# Side-chain replacements in a nanobody directed at a nuclear transport factor 2 family protein

Target, a nuclear transport factor 2 family protein from Erythrobacteraceae: MFSSVFKFSSRKATRQQCIRDCVDCFNARDYKDAEVYFAEDVKVRDGNFREIRGRDELLRIEAEIARRFPDRKLTIDEMNNHRGSVLVRGHFESRFDEVAGLALWQVEFEGNRISRVDVTRDQQQITLPKFAVTVAA

Starting nanobody (the binder), numbered sequentially along the chain: QVQLVESGGGLVQAGGSLRLSCAASGISSSKMDMAWYRQDPGKQRALVARIRRDGSTDYDDSVKGRFTISRDNAKNTVHLQMNSLKPEDTAVYYCNANLRHMGLDYWGQGTQVTVSS

A model of the two together, with the target as the first chain:
């Protein structure tokens, strides 16, 4: 009989799995399924203090950037836990120079859901908040 | 909201077959660990079969070789094919969707399976 008792998962391990699942959803263009990984009032900010507010807006902008750059794919290279946040290093694959390359994220959580993301990239590279400014109506 | 709706239960003679279905809405079953549990009167629910997000499966020893869990992503459903049924398979069967690291745990209303000798 398979036991109904799950082995505990550390909060750090569950948070890293949340980030991996979220990235998998974005790469697969499964934005509705990505909803469970974010707090409703999530905030995403870059180094120039541009900010996306709210889960619905975040997912809309992710869908838009994926349409604009269809070869955009994120690969997580490393994750490190730090004081209730997760520091993520990854890179984007794309033929477009402003998309491709290194990105760094600091990810904060409310419970098990992502509540804040601070992204850092080189100035000439697109961040999601920077892209959001270009598609704002 | 996530909802799980079981169907396919009923009365069947020993040696017969039933196919249980679990229709999911509000989330893709492919993003969840999906399972069938059974409950006997006065007892806790016990795992019968599980299909994980990666497609791997687990079965209780008493049903191995007789029951098959499967997922149909196009219809967002999970099935339990129950063959060579025995009277001891009589129970209420529950569909479960679980995403442990997110603290998500969803249950259907259950469907009665009764196997007569």
């Amino acid at each position: 009989m398979f036991s109904s008792v799950f082995k505990f998962s550390s909060r750090k391990a569950t948070r890293q799995q949340c980030i991996r699942d979220c990235v998998d959803c974005f790469n697969a263009r499964d934005y509705k399924d990505a909803e469970v990984y974010f707090a409703e009032d999530v905030k995403v900010r870059d180094g120039n203090f541009r900010e996306i507010r709210g889960r619905d807006e975040l997912l809309r902008i992710e869908a838009e950037i994926a349409r604009r750059f269809p070869d955009r794919k994120l690969t997580i290279d490393e994750m490190n836990n730090h004081r209730g946040s997760v520091l993520v290093r990854g890179h984007f694959e794309s033929r477009f120079d402003e998309v491709a390359g290194l990105a760094l994220w600091q990810v904060e959580f409310e419970g098990n859901r992502i509540s804040r993301v601070d992204v850092t990239r080189d100035q000439q590279q697109i961040t999601l908040p920077k892209f959001a400014v270009t598609v704002a109506a | 909201q996530v909802q799980l709706v079981e169907s396919g239960g009923g009365l069947v003679q020993a040696g017969g077959s039933l196919r249980l279905s679990c229709a999911a809405s509000g989330i893709s079953s492919s993003k969840m660990d999906m399972a069938w549990y059974r409950q006997d009167p006065g007892k806790q629910r016990a795992l019968v079969a599980r299909i994980r997000r990666d497609g791997s499966t687990d079965y209780d020893d008493s049903v191995k070789g007789r029951f098959t869990i499967s997922r149909d992503n196009a219809k967002n459903t999970v099935h339990l094919q129950m063959n060579s049924l025995k009277p001891e398979d009589t129970a209420v069967y529950y569909c479960n969707a679980n995403l442990r690291h997110m603290g998500l745990d969803y249950w259907g209303q259950g469907t009665q399976v009764t196997v007569s000798s």

All structures and effects on binding described here were computational predictions, not measurements.

(1) The first trial made the replacement Arg100Leu in the binder's CDR3, where arginine lay against target Lys7 and hydrogen-bonded to its backbone. The variant's predicted affinity came out behind that of the starting design, which remained the current lead. Leu100 found no lasting contact, and the backbone hydrogen bond from binder Ser28 to target Asp33 also disappeared. Leucine has no side-chain donor to offer a backbone carbonyl, which may explain the loss.

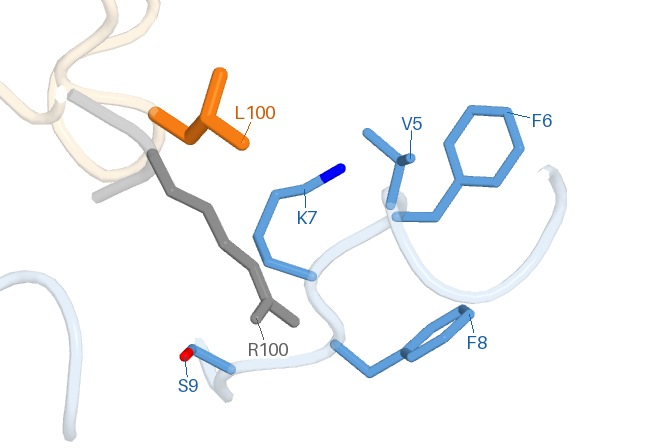
Arg100Leu beside target residues Val5 to Ser9, with the old side chain in gray, the new one in orange and the target's residues in blue. Here and below, any dashes link polar atoms that lie close in one sampled model; some don't hold up in repeat predictions, and the text doesn't count them.

(2) Met34Arg changed a CDR1 residue that had no persistent contact with the target. The replacement was predicted to compromise affinity and was dropped. The variant could not be placed on the target with confidence. This position usually points into the core of a nanobody, so a charge there may have disturbed the support for the binding loops.

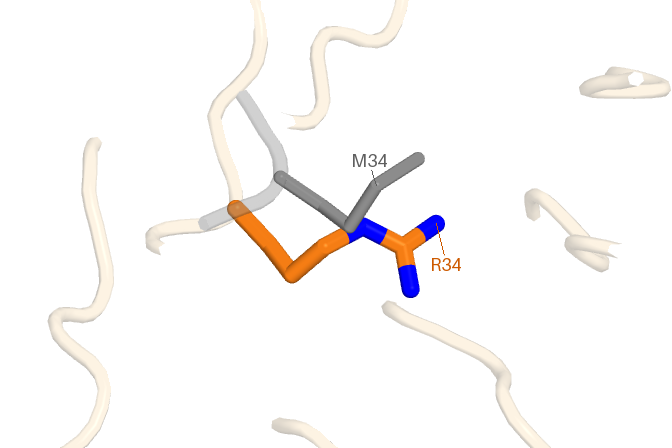
Met34Arg, with no target residue near enough to be drawn.

(3) Gly103Asp added a side chain in CDR3, where glycine only grazed target Asn112. Modelled binding rose, and the variant became the current lead. Asp103 hydrogen-bonded to Asn112, and binder Lys31 gained contact with target Cys25. A carboxylate is a good acceptor for an asparagine amide, and replacing a flexible glycine may also have steadied the loop.

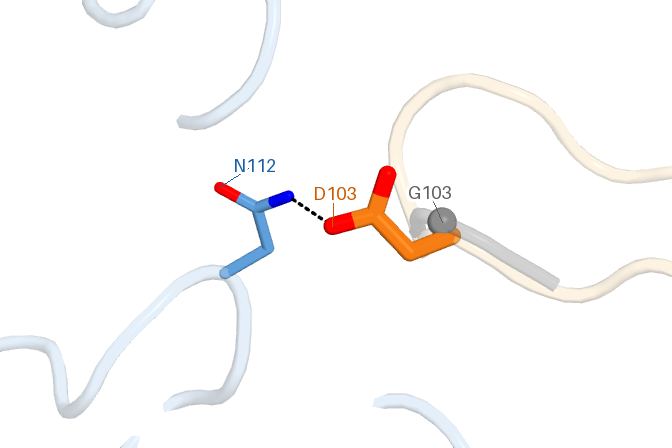
Gly103Asp and target Asn112.

(4) Ser28Thr and Met32Tyr were introduced together in CDR1. Ser28 hydrogen-bonded to target Asp33 through both backbone and side chain, while Met32 had no regular partner. The complex was predicted to be more stable, and both replacements were carried forward. Thr28 preserved the bonding to Asp33, and Tyr32 lightly brushed target Val36. Threonine keeps the hydroxyl on a more constrained side chain, and tyrosine offers a broad ring, but their contributions could not be separated.

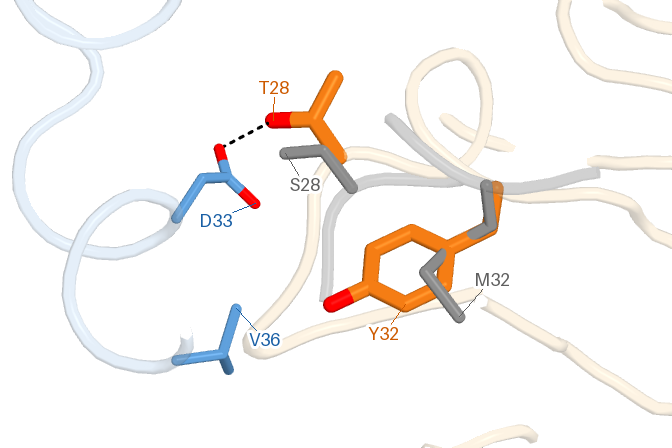
Ser28Thr and Met32Tyr with target Asp33 and Val36.

(5) Tyr106Glu replaced a CDR3 ring that made marginal contact with target Val36. In computed affinity the variant trailed the current lead, and Tyr106 was retained. Glu106 did not engage the target. A carboxylate is a poor neighbor for valine, although the lost contact was so light that tyrosine may have mattered more in supporting its own loop.

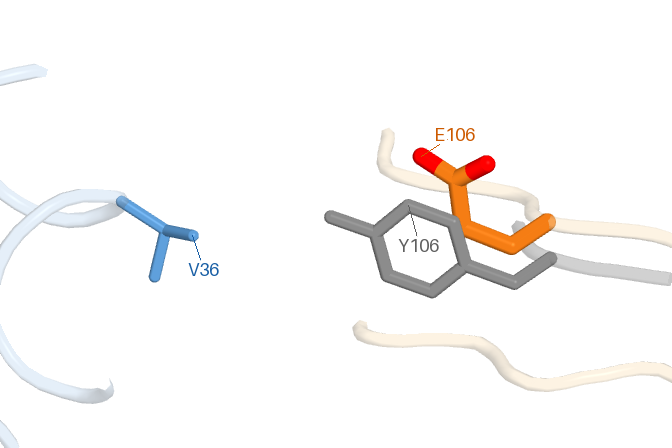
Tyr106Glu and target Val36.

(6) Arg53Asn altered the CDR2 residue that formed a salt bridge with target Asp21. The replacement severely compromised predicted affinity and was not kept. Asn53 had no consistent contact, and the binder shifted on the target. Binder His101 gained contact with target Cys18, but both its backbone and binder Asp103 lost their hydrogen bonds to target Asn112. Short, neutral asparagine apparently could not replace an anchor that helped position the whole binder.

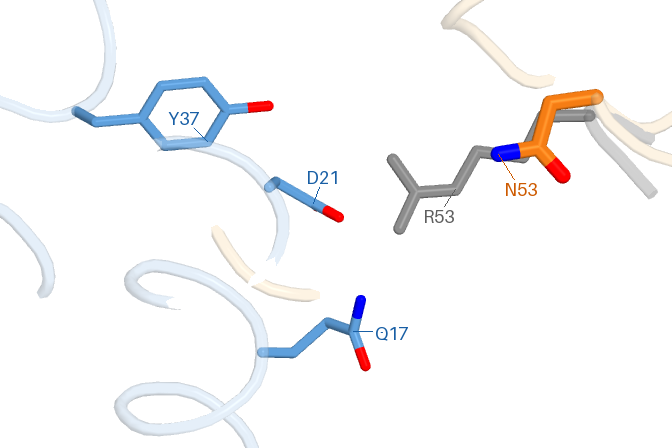
Arg53Asn with target Gln17, Asp21 and Tyr37.

(7) The next trial paired Arg53Asn with Asp103Ile, changing the binder's salt-bridge partner for target Asp21 and its hydrogen-bond partner for target Asn112. Modelled binding dropped steeply, and the current lead stood. No reliable arrangement of the complex emerged. Isoleucine cannot hydrogen-bond through its side chain, but Arg53Asn had been very damaging alone, so the effect of Asp103Ile remained unknown.

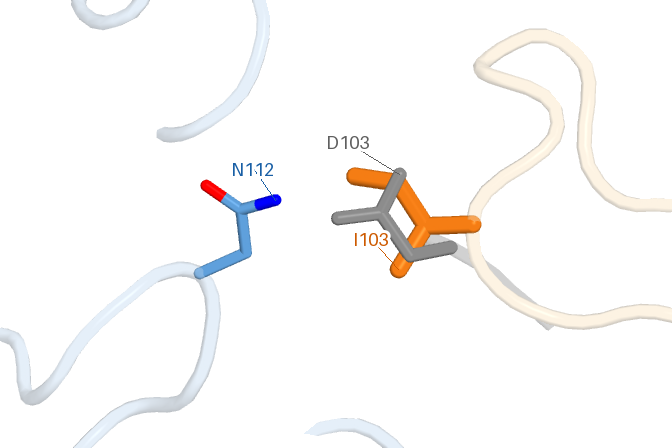
Asp103Ile near target Asn112, with the variant laid onto the earlier design's pose.

(8) Lys31Arg exchanged one basic residue for another in CDR1. The lysine rested against target Cys25, Asp30 and Asp33 and formed a salt bridge with Asp30. With arginine the complex was expected to be more stable, and this variant became the current lead. Arg31 kept the salt bridge and the packing against Cys25 and Asp33. It added no partner, so the contacts did not explain the gain, though a flat guanidinium group with several donors may fit this acidic patch better than an amine.

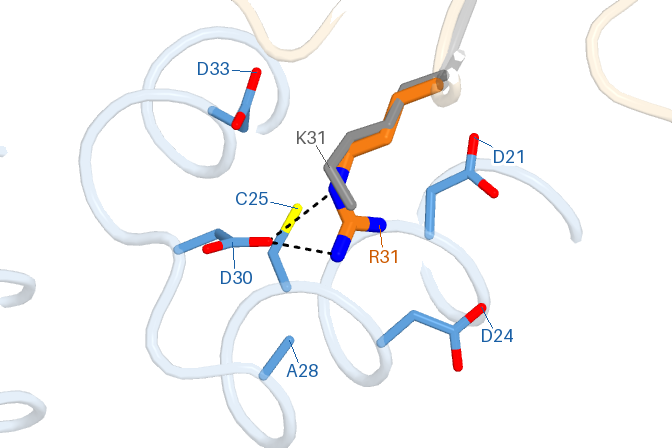
Lys31Arg among target Asp21, Asp24, Cys25, Ala28, Asp30 and Asp33.

(9) Tyr32Val in CDR1 was combined with Leu104Trp in CDR3. Tyr32 skimmed target Asp33 and Val36, and Leu104 was packed against Val36. The variant's predicted affinity fell far behind that of the current lead, and neither replacement was adopted. Its position on the target was too uncertain for contacts to be assigned. Tryptophan may have crowded Val36, or valine may have left a gap where the tyrosine ring had been.

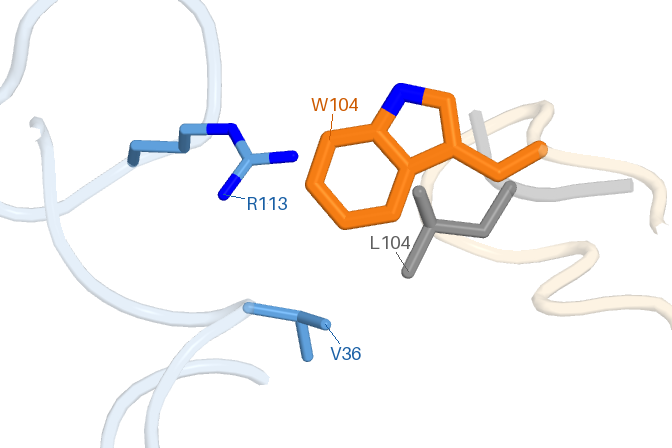
Leu104Trp near target Val36 and Arg113, with the variant superimposed on the earlier design's pose.

(10) Arg53Lys placed a different positive side chain at the CDR2 salt bridge with target Asp21. The replacement was predicted to weaken affinity greatly, and arginine was retained. Lys53 still formed the salt bridge, so the contacts alone did not account for the result. Taken with the asparagine variant, it suggested that the site depended on arginine's reach and hydrogen-bonding geometry, for which charge alone was no substitute.

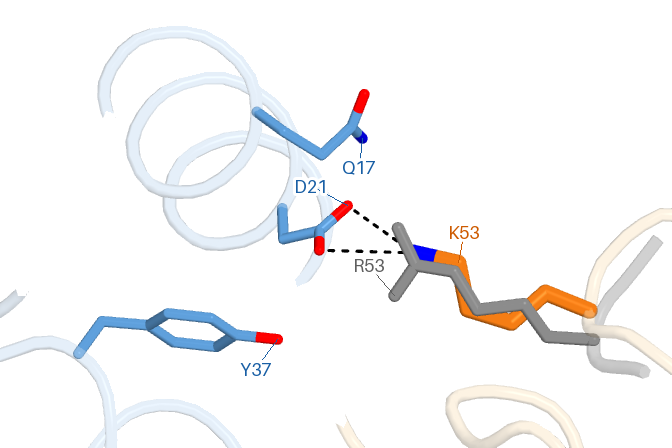
Arg53Lys with target Gln17, Asp21 and Tyr37.

(11) Thr28Ser and Arg31Phe were tested together in CDR1. Thr28 hydrogen-bonded to target Asp33, while Arg31 lay against target Cys25 and Asp33 and paired with Asp30. Computed binding fell sharply, and both replacements were discarded. Ser28 kept only the backbone bond, and Phe31 contacted Cys25, Asp30 and Asp33 without a salt bridge. In CDR3, His101 lost target Thr14, and Met102 lost target Cys18 and Arg113. Earlier leads had tolerated serine, so an uncharged ring among aspartates was the likelier cause, although it was not tested alone.

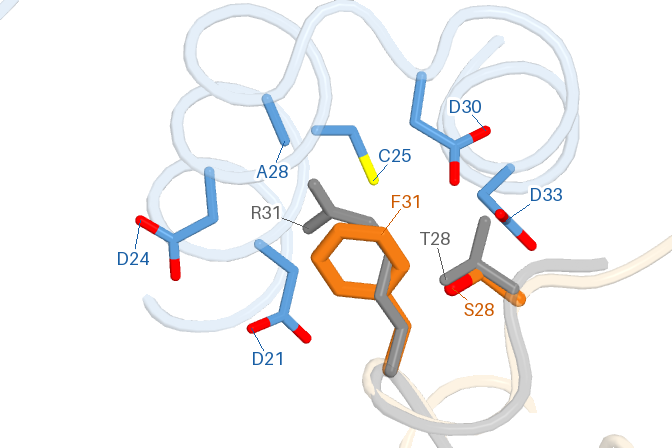
Arg31Phe and Thr28Ser with target Asp24, Cys25, Asp30 and Asp33 among the neighboring residues.

(12) Asp103Pro changed a CDR3 residue that, in the current lead, made only slight contact with target Asn112. The complex was predicted to be less stable, so Asp103 stayed. Pro103 had no sustained contact, and neighboring Met102 lost target Cys18, although binder Arg31 gained a salt bridge with target Asp24. Proline removes the polar side chain and restricts the backbone, which may have pulled Met102 out of position.

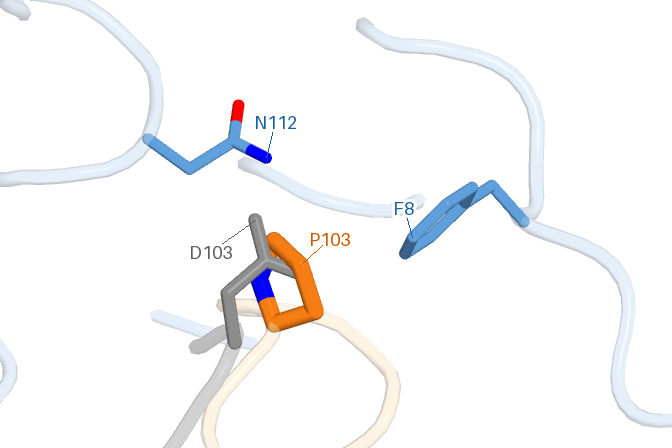
Asp103Pro with target Phe8 and Asn112.

(13) Gly26Glu introduced an acid in CDR1, where glycine lay just within reach of target Lys32. Modelled affinity came out about even with that of the current lead, and the replacement was not carried forward. Glu26 formed a salt bridge with Lys32. Such a pair at the rim of an interface may gain little, because both flexible side chains are already well solvated by water.

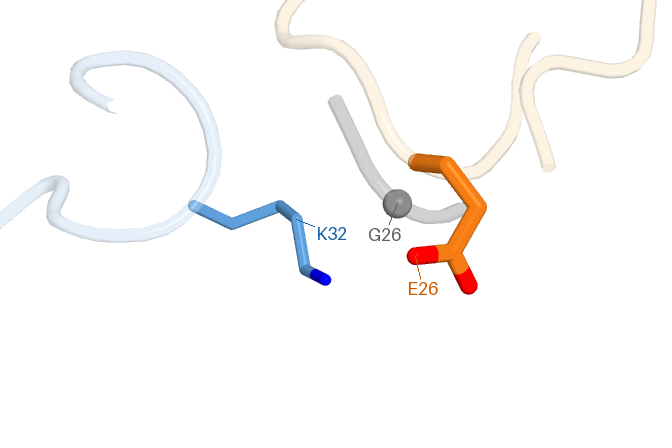
Gly26Glu and target Lys32.

(14) Arg53Asn was tested again, now in the lead carrying Arg31, where Arg53 still paired with target Asp21. The replacement caused a large loss of predicted affinity and was set aside. Asn53 again failed to hold the target, and the backbone of binder His101 lost its hydrogen bond to target Asn112. Arginine at position 31 evidently did not make up for its absence at position 53.

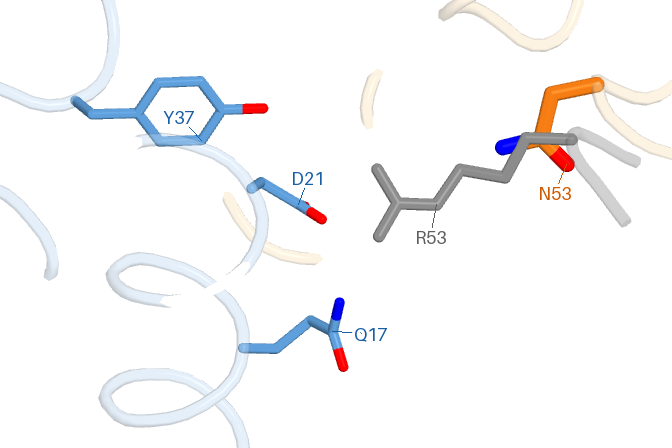
Arg53Asn in the Arg31 background, with target Gln17, Asp21 and Tyr37.

(15) Arg53Lys was combined with His101Arg in CDR3. Arg53 formed its salt bridge with target Asp21. His101 hydrogen-bonded to the same aspartate, sat against target Thr14 and Gln17, and bonded through its backbone to target Asn112. Modelled binding dropped by a wide margin, leaving the current lead unchanged. Arg101 took over the salt bridge, contacted Gln17 and Cys18 and kept the backbone bond, while Lys53 hardly reached Asp21. Binder Leu99 lost target Tyr37, and binder Met102 lost target Cys18. The two basic side chains may have competed for Asp21. Since Arg53Lys was very damaging alone, the trial showed only that Arg101 did not rescue it.

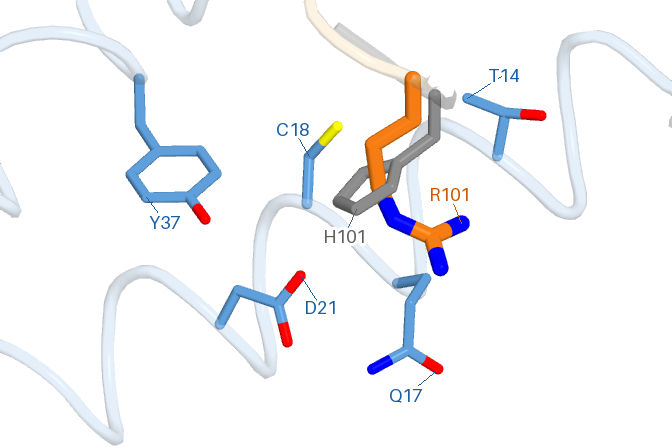
His101Arg with target Thr14, Gln17, Cys18, Asp21 and Tyr37.

(16) Gly26Leu in CDR1 was paired with Tyr106Pro in CDR3, at residues that made glancing contact with target Lys32 and Val36, respectively. The complex was expected to be much less stable, and neither replacement was kept. No dependable binding orientation was found. Position 26 had accepted glutamate, whereas position 106 had not, so proline distorting the base of CDR3 was a plausible cause. An effect of leucine could not be excluded.

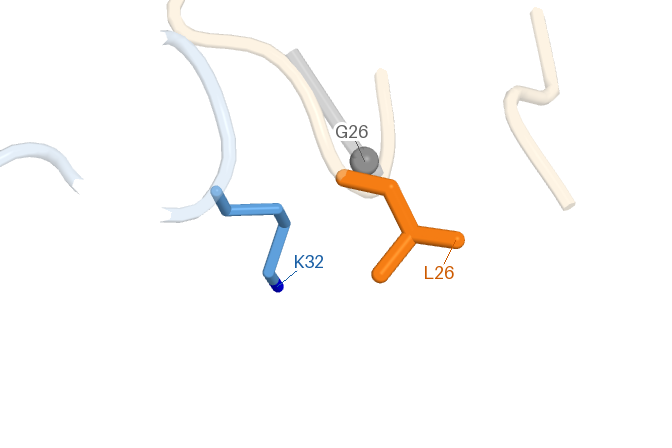
Gly26Leu near target Lys32, with the variant overlaid on the earlier design's pose.

The best design overall came from trial 8 and carried Ser28Thr, Lys31Arg, Met32Tyr and Gly103Asp. Its predicted binding was far better than that of the starting nanobody, although the modelled interface was only moderately confident.

Final nanobody sequence: QVQLVESGGGLVQAGGSLRLSCAASGITSSRYDMAWYRQDPGKQRALVARIRRDGSTDYDDSVKGRFTISRDNAKNTVHLQMNSLKPEDTAVYYCNANLRHMDLDYWGQGTQVTVSS

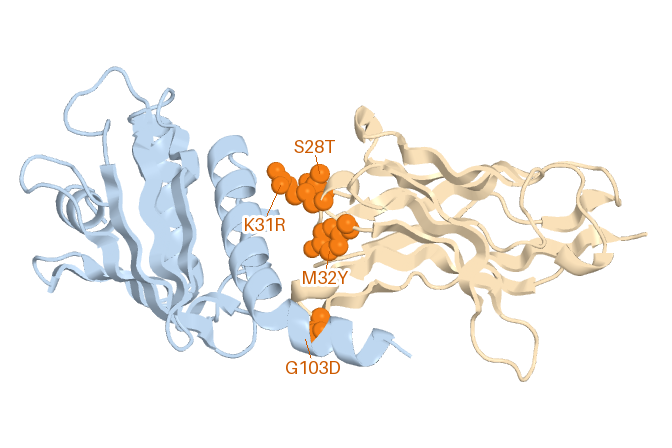
The whole final complex, with the target in pale blue, the binder in pale orange and the side chains that differ from the start as orange spheres.

The predictions favored a binder that met the aspartates of this largely helical site with arginines and hydrogen-bond donors. The clearest preference was for Arg53 opposite target Asp21, where neither lysine nor asparagine served. Arg31 was favored over lysine at target Asp30, and Thr28 supplied a hydroxyl and a backbone bond to target Asp33. In CDR3, His101 linked target Asp21 and Asn112. Nonpolar binder side chains covered the adjacent surface: Leu99 on Tyr37, Met102 on Cys18 and Tyr37, and Leu104 on Val36. Of these, only Leu104 was varied, and never alone.

Around this core, the predictions favored aspartate over glycine or proline at binder position 103. They also favored keeping Met34, Arg100 and Tyr106, although none was a principal contact in the final model. They argued against a charge at position 34 or 106 and, less certainly, against an aromatic ring at 31, more bulk at 104 and proline at 106. An added salt bridge at the rim, from position 26 to target Lys32, brought no predicted benefit.